Side-chain choices for a nanobody against a Sphingomonas winged helix-turn-helix regulator

The chemical problem at this site is that greasy and charged groups sit side by side. A binder has to cover leucine, isoleucine and alanine without stranding the neighbouring aspartates, glutamates and arginines away from water or a partner. The target is a winged helix-turn-helix transcriptional regulator from Sphingomonas, possibly just one domain of it, and the binder is a 118-residue nanobody. Nothing here is measured: every structure and every effect on binding is a prediction.

Target: MILRDAALGIARFDDFRRSLGIAPNILTRRLAALVRDGLLQKRRYSERPPRDEYQLTAAGRDYIPVLQAIAAWGRTHHGEGKLSTLIDSETGRVVDPVVVDRATGRPLSEMALRYERAED

Starting nanobody: QVKLEESGGGLVQAGGSLRLSCAASGSVSRIKRMGWFRQAPGKEREFVADITLAYGYTYYADSVKGRFTIYRDNYKNTVYLQMNSLKPEDTAVYYCNAEDVLRGEDYWGQGTQVTVSS

Predicted complex (target, then binder):
């Protein structure tokens, strides 16, 4: 997965290709889509010769925890013992992410919630 | 809070070798990529080499490819730059760089001087 590799510091086309094992034309299209969606940006890191890499944007960095929560949901409901686990590098503990309200820290599943339509 | 300490710079004759070291301390578990940049007097800082710590993937500027090797110590938070076949054009201050990709933060060392005499 491109965004997971980006979170691990992968930024260059050839490194994504080696890590993901996908055809170059497919990787090109997927990277372009992620740039179009504002999750990656191309950055010039060498002028001579000109060289670019794909870096996470602020939106891309914010998306990584969303992917981690989706993966945790998948492990709980569809997982087999071979799925990767999320580890806190400093403590060695397995992390089980949950979605909370930023202001209160309360899990969304424990709140009484309603939706309001945006005005036209 | 990542601190980077460079060492290994010095004066060497053309054709010689040096090994630079960069030891990272502090909140090092979040660092995903480490590398080296250099800056000669009156010139812009330029990329030299880096390594992706999770997978060990390396990348080199064309000007140093085949002469320089970046690698890490698996037991320490230390990255090395082995510089062989040094040229006067390699004379610069060499800076270690470390990246916390998920915070979008870069950390820099103070630099170590490399001087290659003809």

Numbering runs sequentially along each chain and follows no antibody scheme. All substitutions are in the nanobody. Each mutant is built on, and compared with, the working design, meaning the best one so far.

1. Should Y55F+Y57S be made, predicted recognition of the target deteriorates sharply. In the starting CDR2, Tyr55 hydrogen-bonds to the target's Asp5 and rests on Leu8 and Ile10, while Tyr57 covers Ile10, Asp15 and Arg18. The mutant gives up a hydroxyl at one position and a whole ring at the other. It has no reliable modelled pose, so the two losses cannot be weighed separately.

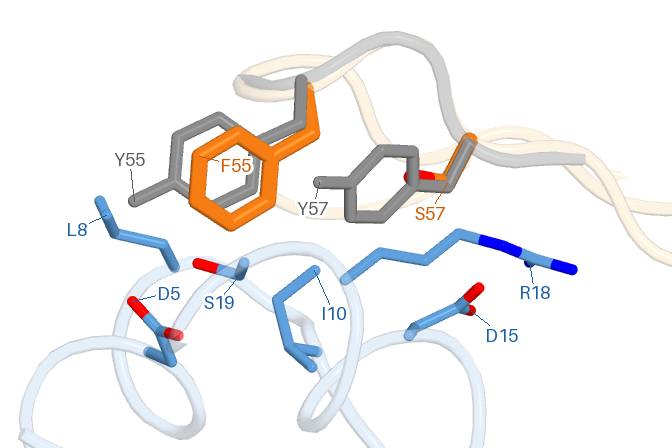
Y55F+Y57S laid onto the starting pose near target Asp5, Leu8, Ile10, Asp15 and Arg18, with old side chains gray, new ones orange and target residues blue. These views use one predicted model apiece and draw its polar contacts as dashes; some don't hold up in repeat predictions, and the text doesn't count them.

2. Binding-wise, the K32Q+A54K+Y55F mutant is predicted to be impaired. Lys32 in CDR1 and Ala54 and Tyr55 in CDR2 all lean on the target's Leu8. Phenylalanine cannot donate a hydrogen bond to Asp5, and lysine at 54 puts a long, charged chain beside a hydrophobic residue. Either could hurt, but the mutant's placement is too uncertain to tell.

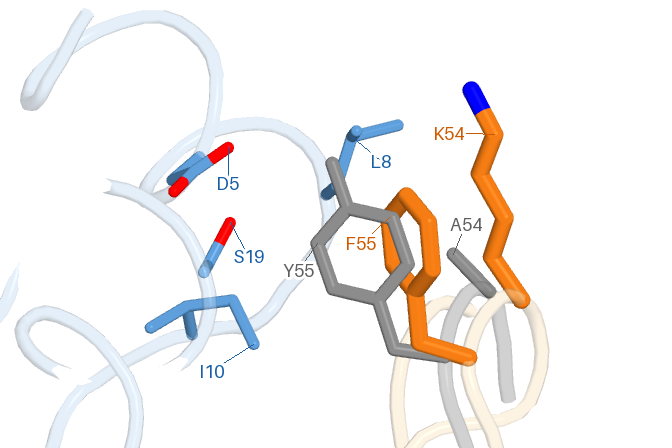
Y55F and A54K laid onto the starting pose, with target Asp5, Leu8, Ile10 and Ser19.

3. With Y57F+Y59N, binding is expected to increase over the starting design. Phe57 keeps the tyrosine's contacts with target Ile10, Asp15 and Arg18 and adds Ser19, so the ring seems to be enough there. Position 59, also in CDR2, changes partners: tyrosine lay against the target's Arg12 and hydrogen-bonded to Tyr45 and Arg51, whereas asparagine hydrogen-bonds to Asp15. A short amide plausibly suits that carboxylate. Elsewhere, the binder's Glu99 gains a salt bridge to Arg43, though some like charges also draw closer. This pair becomes the working design.

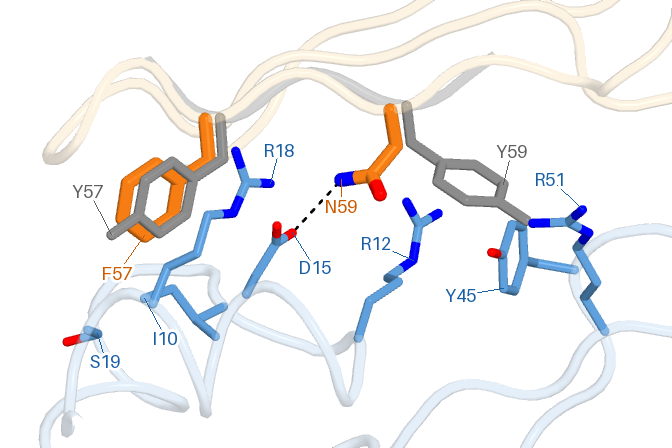
Y57F+Y59N among target Ile10, Arg12, Asp15, Arg18, Tyr45 and Arg51.

4. If S29V+T52A+F57P goes in, modelled recognition falls steeply. Ser29 in CDR1 only grazes target Ser89 and Glu90, but Thr52 in CDR2 sits on Ile10 and Phe57 spans the patch from Ile10 to Ser19. Alanine and proline both shrink the cover over Ile10, and proline also constrains the backbone. That is a likely cause, although no dependable pose emerges to confirm it.

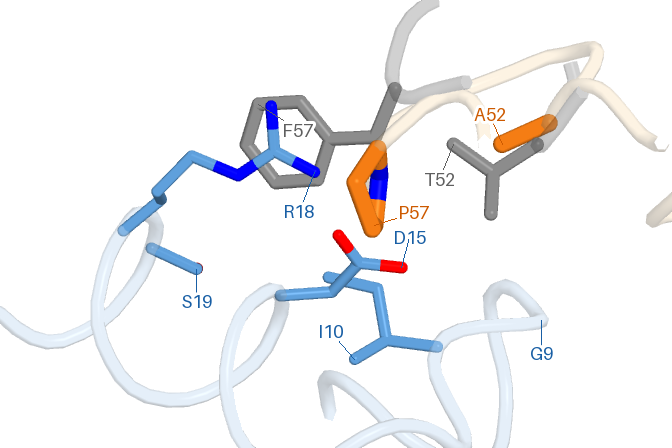
F57P and T52A on the earlier design's pose, beside target Gly9, Ile10, Asp15 and Arg18.

5. In predicted binding, the S29A+V101T mutant is essentially unchanged. Ala29 settles against target Ser89 and Glu90, which serine only brushed. In CDR3, Thr101 rests on Ala7, where the similarly shaped valine made glancing contacts. These small adjustments bring no net benefit, and neither substitution is carried forward.

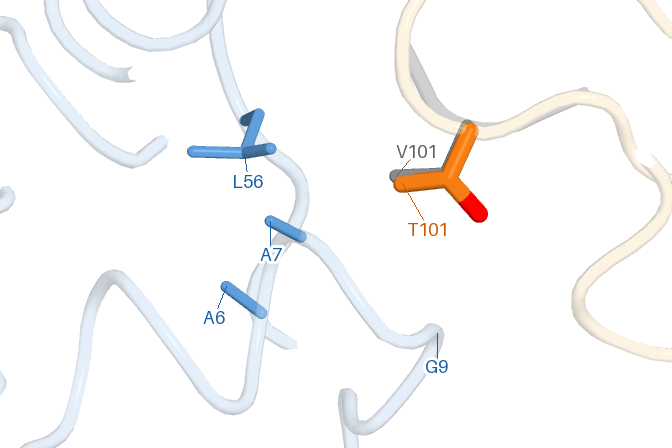
V101T next to target Ala6, Ala7, Gly9 and Leu56.

6. Once R33N+T58L is introduced, binding is expected to drop far below the working design. Arg33 in CDR1 forms a salt bridge with the target's Glu53, despite lying near its Arg12 and Arg43. Asparagine removes the repulsion but also the bridge, while Thr58 in CDR2 had only a faint contact with Arg18 to lose. I suspect the bridge matters most, but this mutant cannot be placed with confidence.

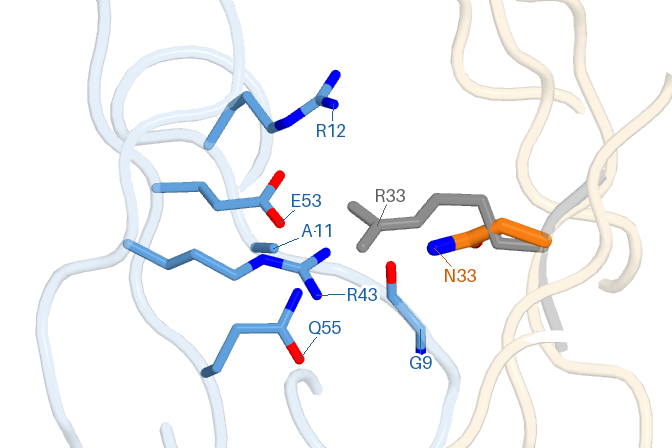
R33N on the earlier design's pose, among target Arg12, Arg43, Glu53 and Gln55.

7. Should F57M+R103D be made, computed recognition deteriorates badly, with no trustworthy pose. Methionine is hydrophobic but flexible, and lacks the flat face that Phe57 presents to target Ile10 and Arg18. Arg103 in CDR3 hardly reaches the target's Arg61. An aspartate there looks complementary on paper, yet any benefit fails to rescue the pair.

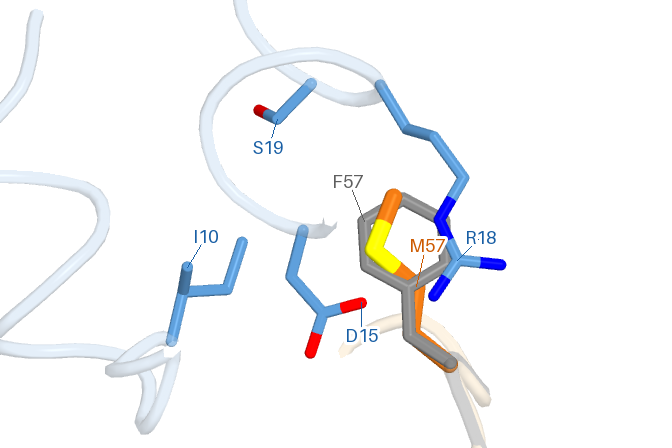
F57M on the earlier design's pose, facing target Ile10, Asp15, Arg18 and Ser19.

8. As for binding, S29T+L102A is predicted to be weaker. Thr29 makes contact with target Ser89, and the binder's Val101 now rests on Ala7. However, Leu102 in CDR3 covered the helical residues Ala7 and Ile64, and alanine merely skims Arg61. Uncovering that hydrophobic patch is the likelier cost.

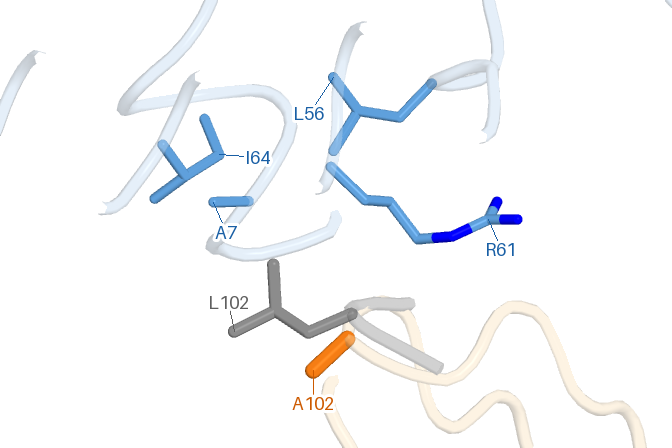
L102A with target Ala7, Leu56, Arg61 and Ile64.

9. With D50W+N59Y, expected binding decreases greatly. Asp50 in CDR2 pairs with the target's Arg12, and Asn59 hydrogen-bonds to Asp15. Two short polar side chains that match their partners give way to two bulky aromatics. Lost pairing and crowding are both plausible, though the modelled complex is too uncertain to show either.

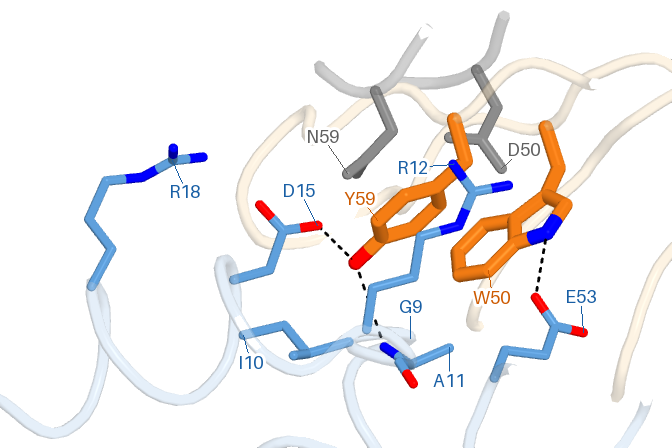
N59Y and D50W near target Ile10, Arg12, Asp15 and Glu53.

10. Make A54G+N59Q, and predicted recognition worsens markedly. Ala54 by now only brushes the target's Leu8, but glycine could loosen the CDR2 turn. Glutamine keeps the amide of Asn59 and moves it a methylene farther out, which may spoil the geometry with Asp15. Without a credible pose, both ideas remain guesses.

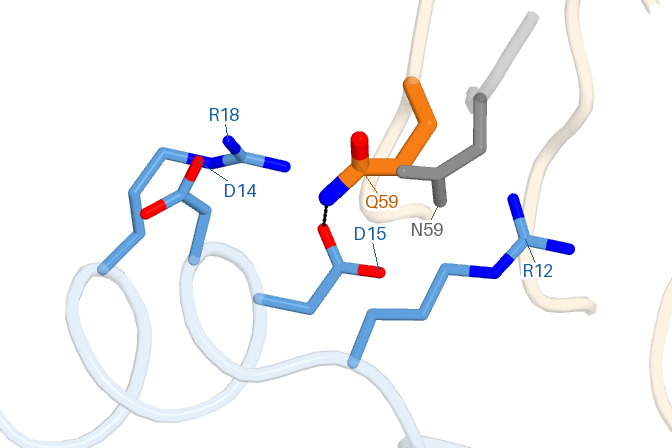
N59Q near target Arg12, Asp14, Asp15 and Arg18.

11. Binding-wise, the Y55V+R103D mutant is severely impaired in the prediction and finds no settled placement. Valine cannot hydrogen-bond to the target's Asp5 and offers much less surface to Leu8 and Ile10 than tyrosine does. That seems explanation enough, but R103D also appears in mutant 7, so it may share the blame both times.

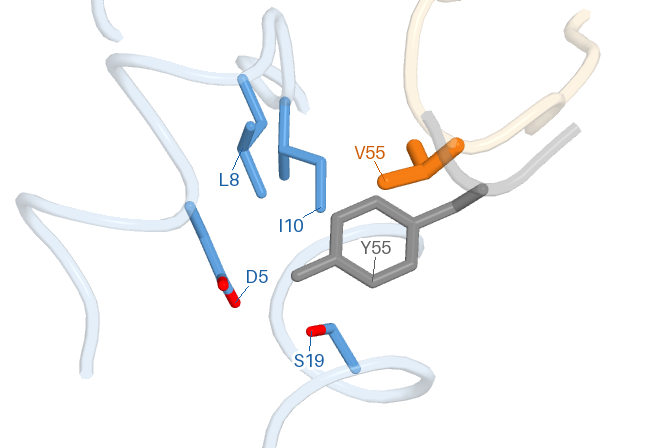
Y55V beside target Asp5, Leu8, Ile10 and Ser19.

12. Once S29N+K32Q+D106N is in place, binding is expected to rise above the working design. Asn29 lies against the target's Ser89 and forms a backbone hydrogen bond with it. Gln32 keeps the lysine's contact with Leu8 without bringing a charge to it, and Val101 settles on Ala7. In CDR3, Asn106 gives up the aspartate's salt bridge to Arg43, and Glu99 loses both its own bridge to Arg43 and its unfavourable approach to Glu53. Those bridges therefore look dispensable. All three substitutions are carried forward.

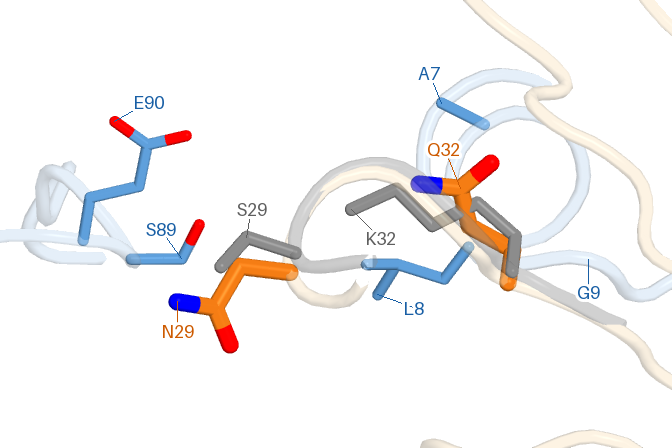
S29N and K32Q with target Ala7, Leu8, Gly9, Ser89 and Glu90.

13. Should Q32K+N59Y be made, modelled recognition deteriorates a great deal. Both substitutions restore starting residues. Lys32 still touches the target's Leu8, but Tyr59 trades the Asp15 hydrogen bond for contact with Arg12 and does not recover its original bonds to Tyr45 and Arg51. The Asn29 backbone bond and the Val101 contact with Ala7 also disappear. This supports asparagine at 59, although the returning charge at 32 may contribute.

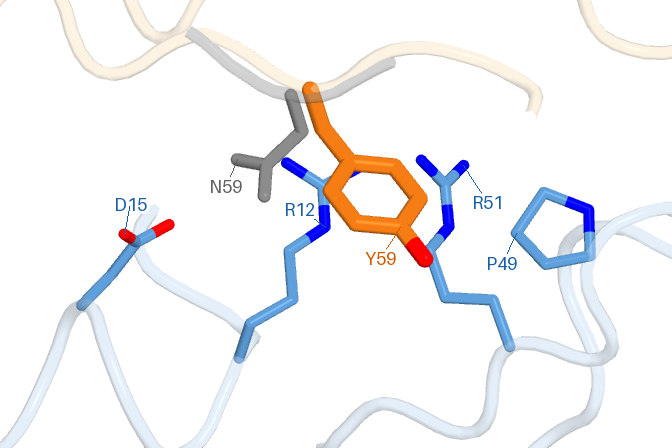
N59Y among target Arg12, Asp15, Pro49 and Arg51.

14. In terms of predicted binding, the N29A+T52V mutant is improved. Ala29 loses the backbone hydrogen bond but fits against both Ser89 and Glu90 of the target. Val52 rests on Gly9, which threonine scarcely reached, and Gln32 now contacts Gly9 too. Exchanging a hydroxyl for a methyl plausibly lets the binder close over this glycine, which has no side chain to keep it away. Both substitutions join the working design.

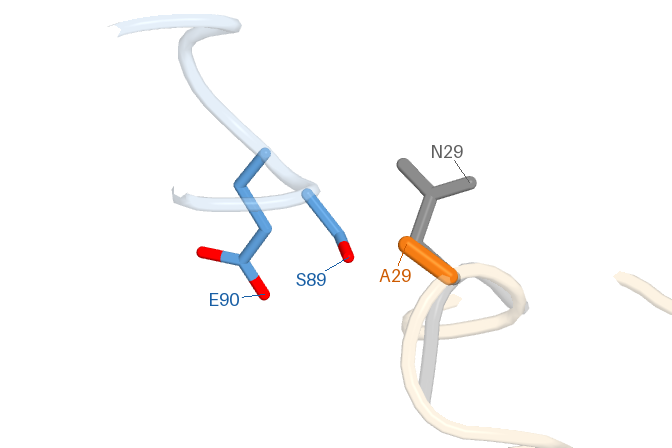
N29A against target Ser89 and Glu90.

15. With Y55W+F57I+L102Y, binding is expected to decrease. Trp55 still covers target Leu8 and Ile10 but has no hydrogen bond to Asp5. Ile57 keeps Ile10 and Asp15 and loses Arg18, while Tyr102 retains the leucine's contacts with Ala7 and Ile64. Gln32 also leaves Gly9. Hydrophobic bulk alone apparently does not replace the specific CDR2 contacts.

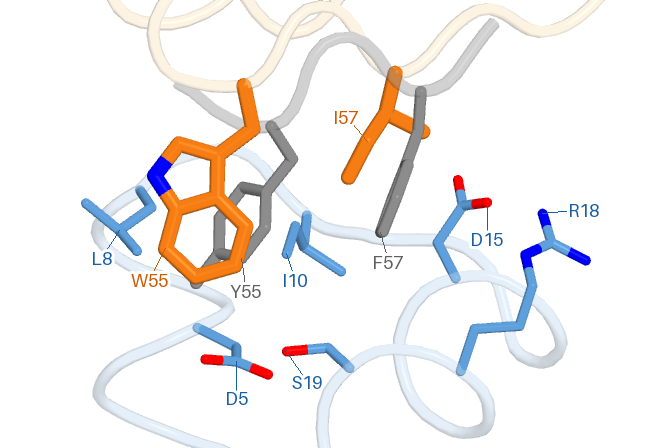
Y55W and F57I with target Asp5, Leu8, Ile10, Asp15 and Arg18.

16. If Q32S+F57R+L102M is made, computed recognition declines. Ser32 is too short to do more than graze target Leu8 and Gly9. Arg57 loses the ring's packing and puts a positive charge near the target's Arg18. Met102 keeps Ala7 and Ile64 and adds Arg61, so the first two substitutions are the more obvious suspects.

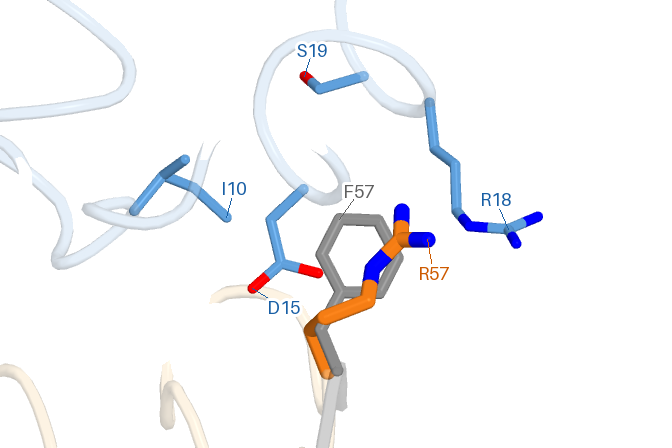
F57R facing target Ile10, Asp15, Arg18 and Ser19.

17. Binding-wise, R30M+Y55L is predicted to be heavily impaired. Arg30 in CDR1 forms a salt bridge with the target's Glu90, and Tyr55 bonds to Asp5; neither replacement can do the same. The nanobody shifts, leaving Met30 on the target's Gly74 and Leu55 on Tyr63. The two polar contacts may well help fix its orientation.

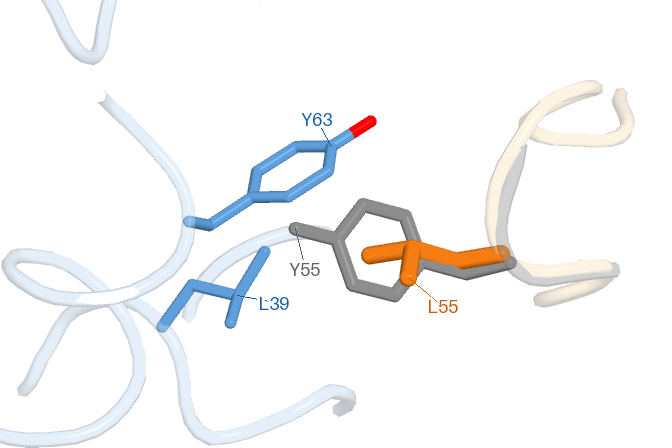
Y55L near target Leu39 and Tyr63, with the earlier binder laid onto the mutant's pose.

18. Once V52I+L102K is considered, binding is expected to fall below the working design. Ile52 reaches target Ile10 and Asp15 as well as Gly9, but Gln32 loses its Gly9 contact. Lys102 holds on to Ala7 and loses Ile64, a poor partner for a charged side chain. Either change could outweigh the added contacts.

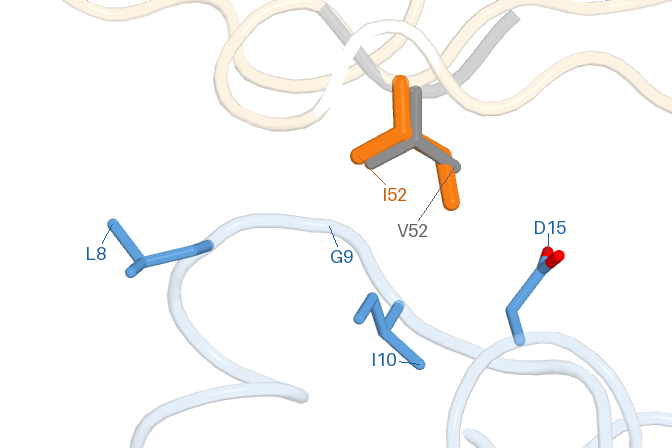
V52I beside target Leu8, Gly9, Ile10 and Asp15.

The best design overall is mutant 14, which carries S29A+K32Q+T52V+Y57F+Y59N+D106N relative to the start. It is predicted to bind far better than the starting nanobody, and its interface is modelled with confidence.

Final nanobody: QVKLEESGGGLVQAGGSLRLSCAASGSVARIQRMGWFRQAPGKEREFVADIVLAYGFTNYADSVKGRFTIYRDNYKNTVYLQMNSLKPEDTAVYYCNAEDVLRGENYWGQGTQVTVSS

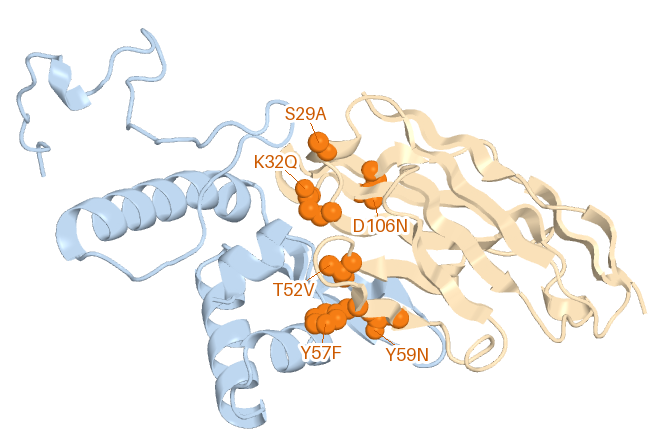
The final complex, with the target pale blue, the nanobody pale orange and the side chains that differ from the start as orange spheres.

So what does this target want? Every mutant combines substitutions, so single-position preferences are inferences. The predictions favor close cover of the target's Leu8, Gly9 and Ile10, with neutral Gln32, compact Val52 and aromatic rings at 55 and 57. Tyrosine suits 55 because it also bonds to Asp5, and phenylalanine suits 57, where it extends to Arg18. They also favor a short amide at 59 for Asp15, leucine at 102 for Ala7 and Ile64, and a small residue such as alanine at 29.

Around that core, the favored design keeps salt bridges from binder Arg30 to target Glu90, Arg33 to Glu53 and Asp50 to Arg12. Its framework adds Phe47 on the target's Tyr45 and bridges from Glu46 to Arg48 and Asp62 to Arg51, none of which is varied here. The predictions argue against replacing Tyr55, losing the ring at 57, enlarging 50 or 59, shrinking or charging 102, and trading those paired CDR charges for neutral side chains.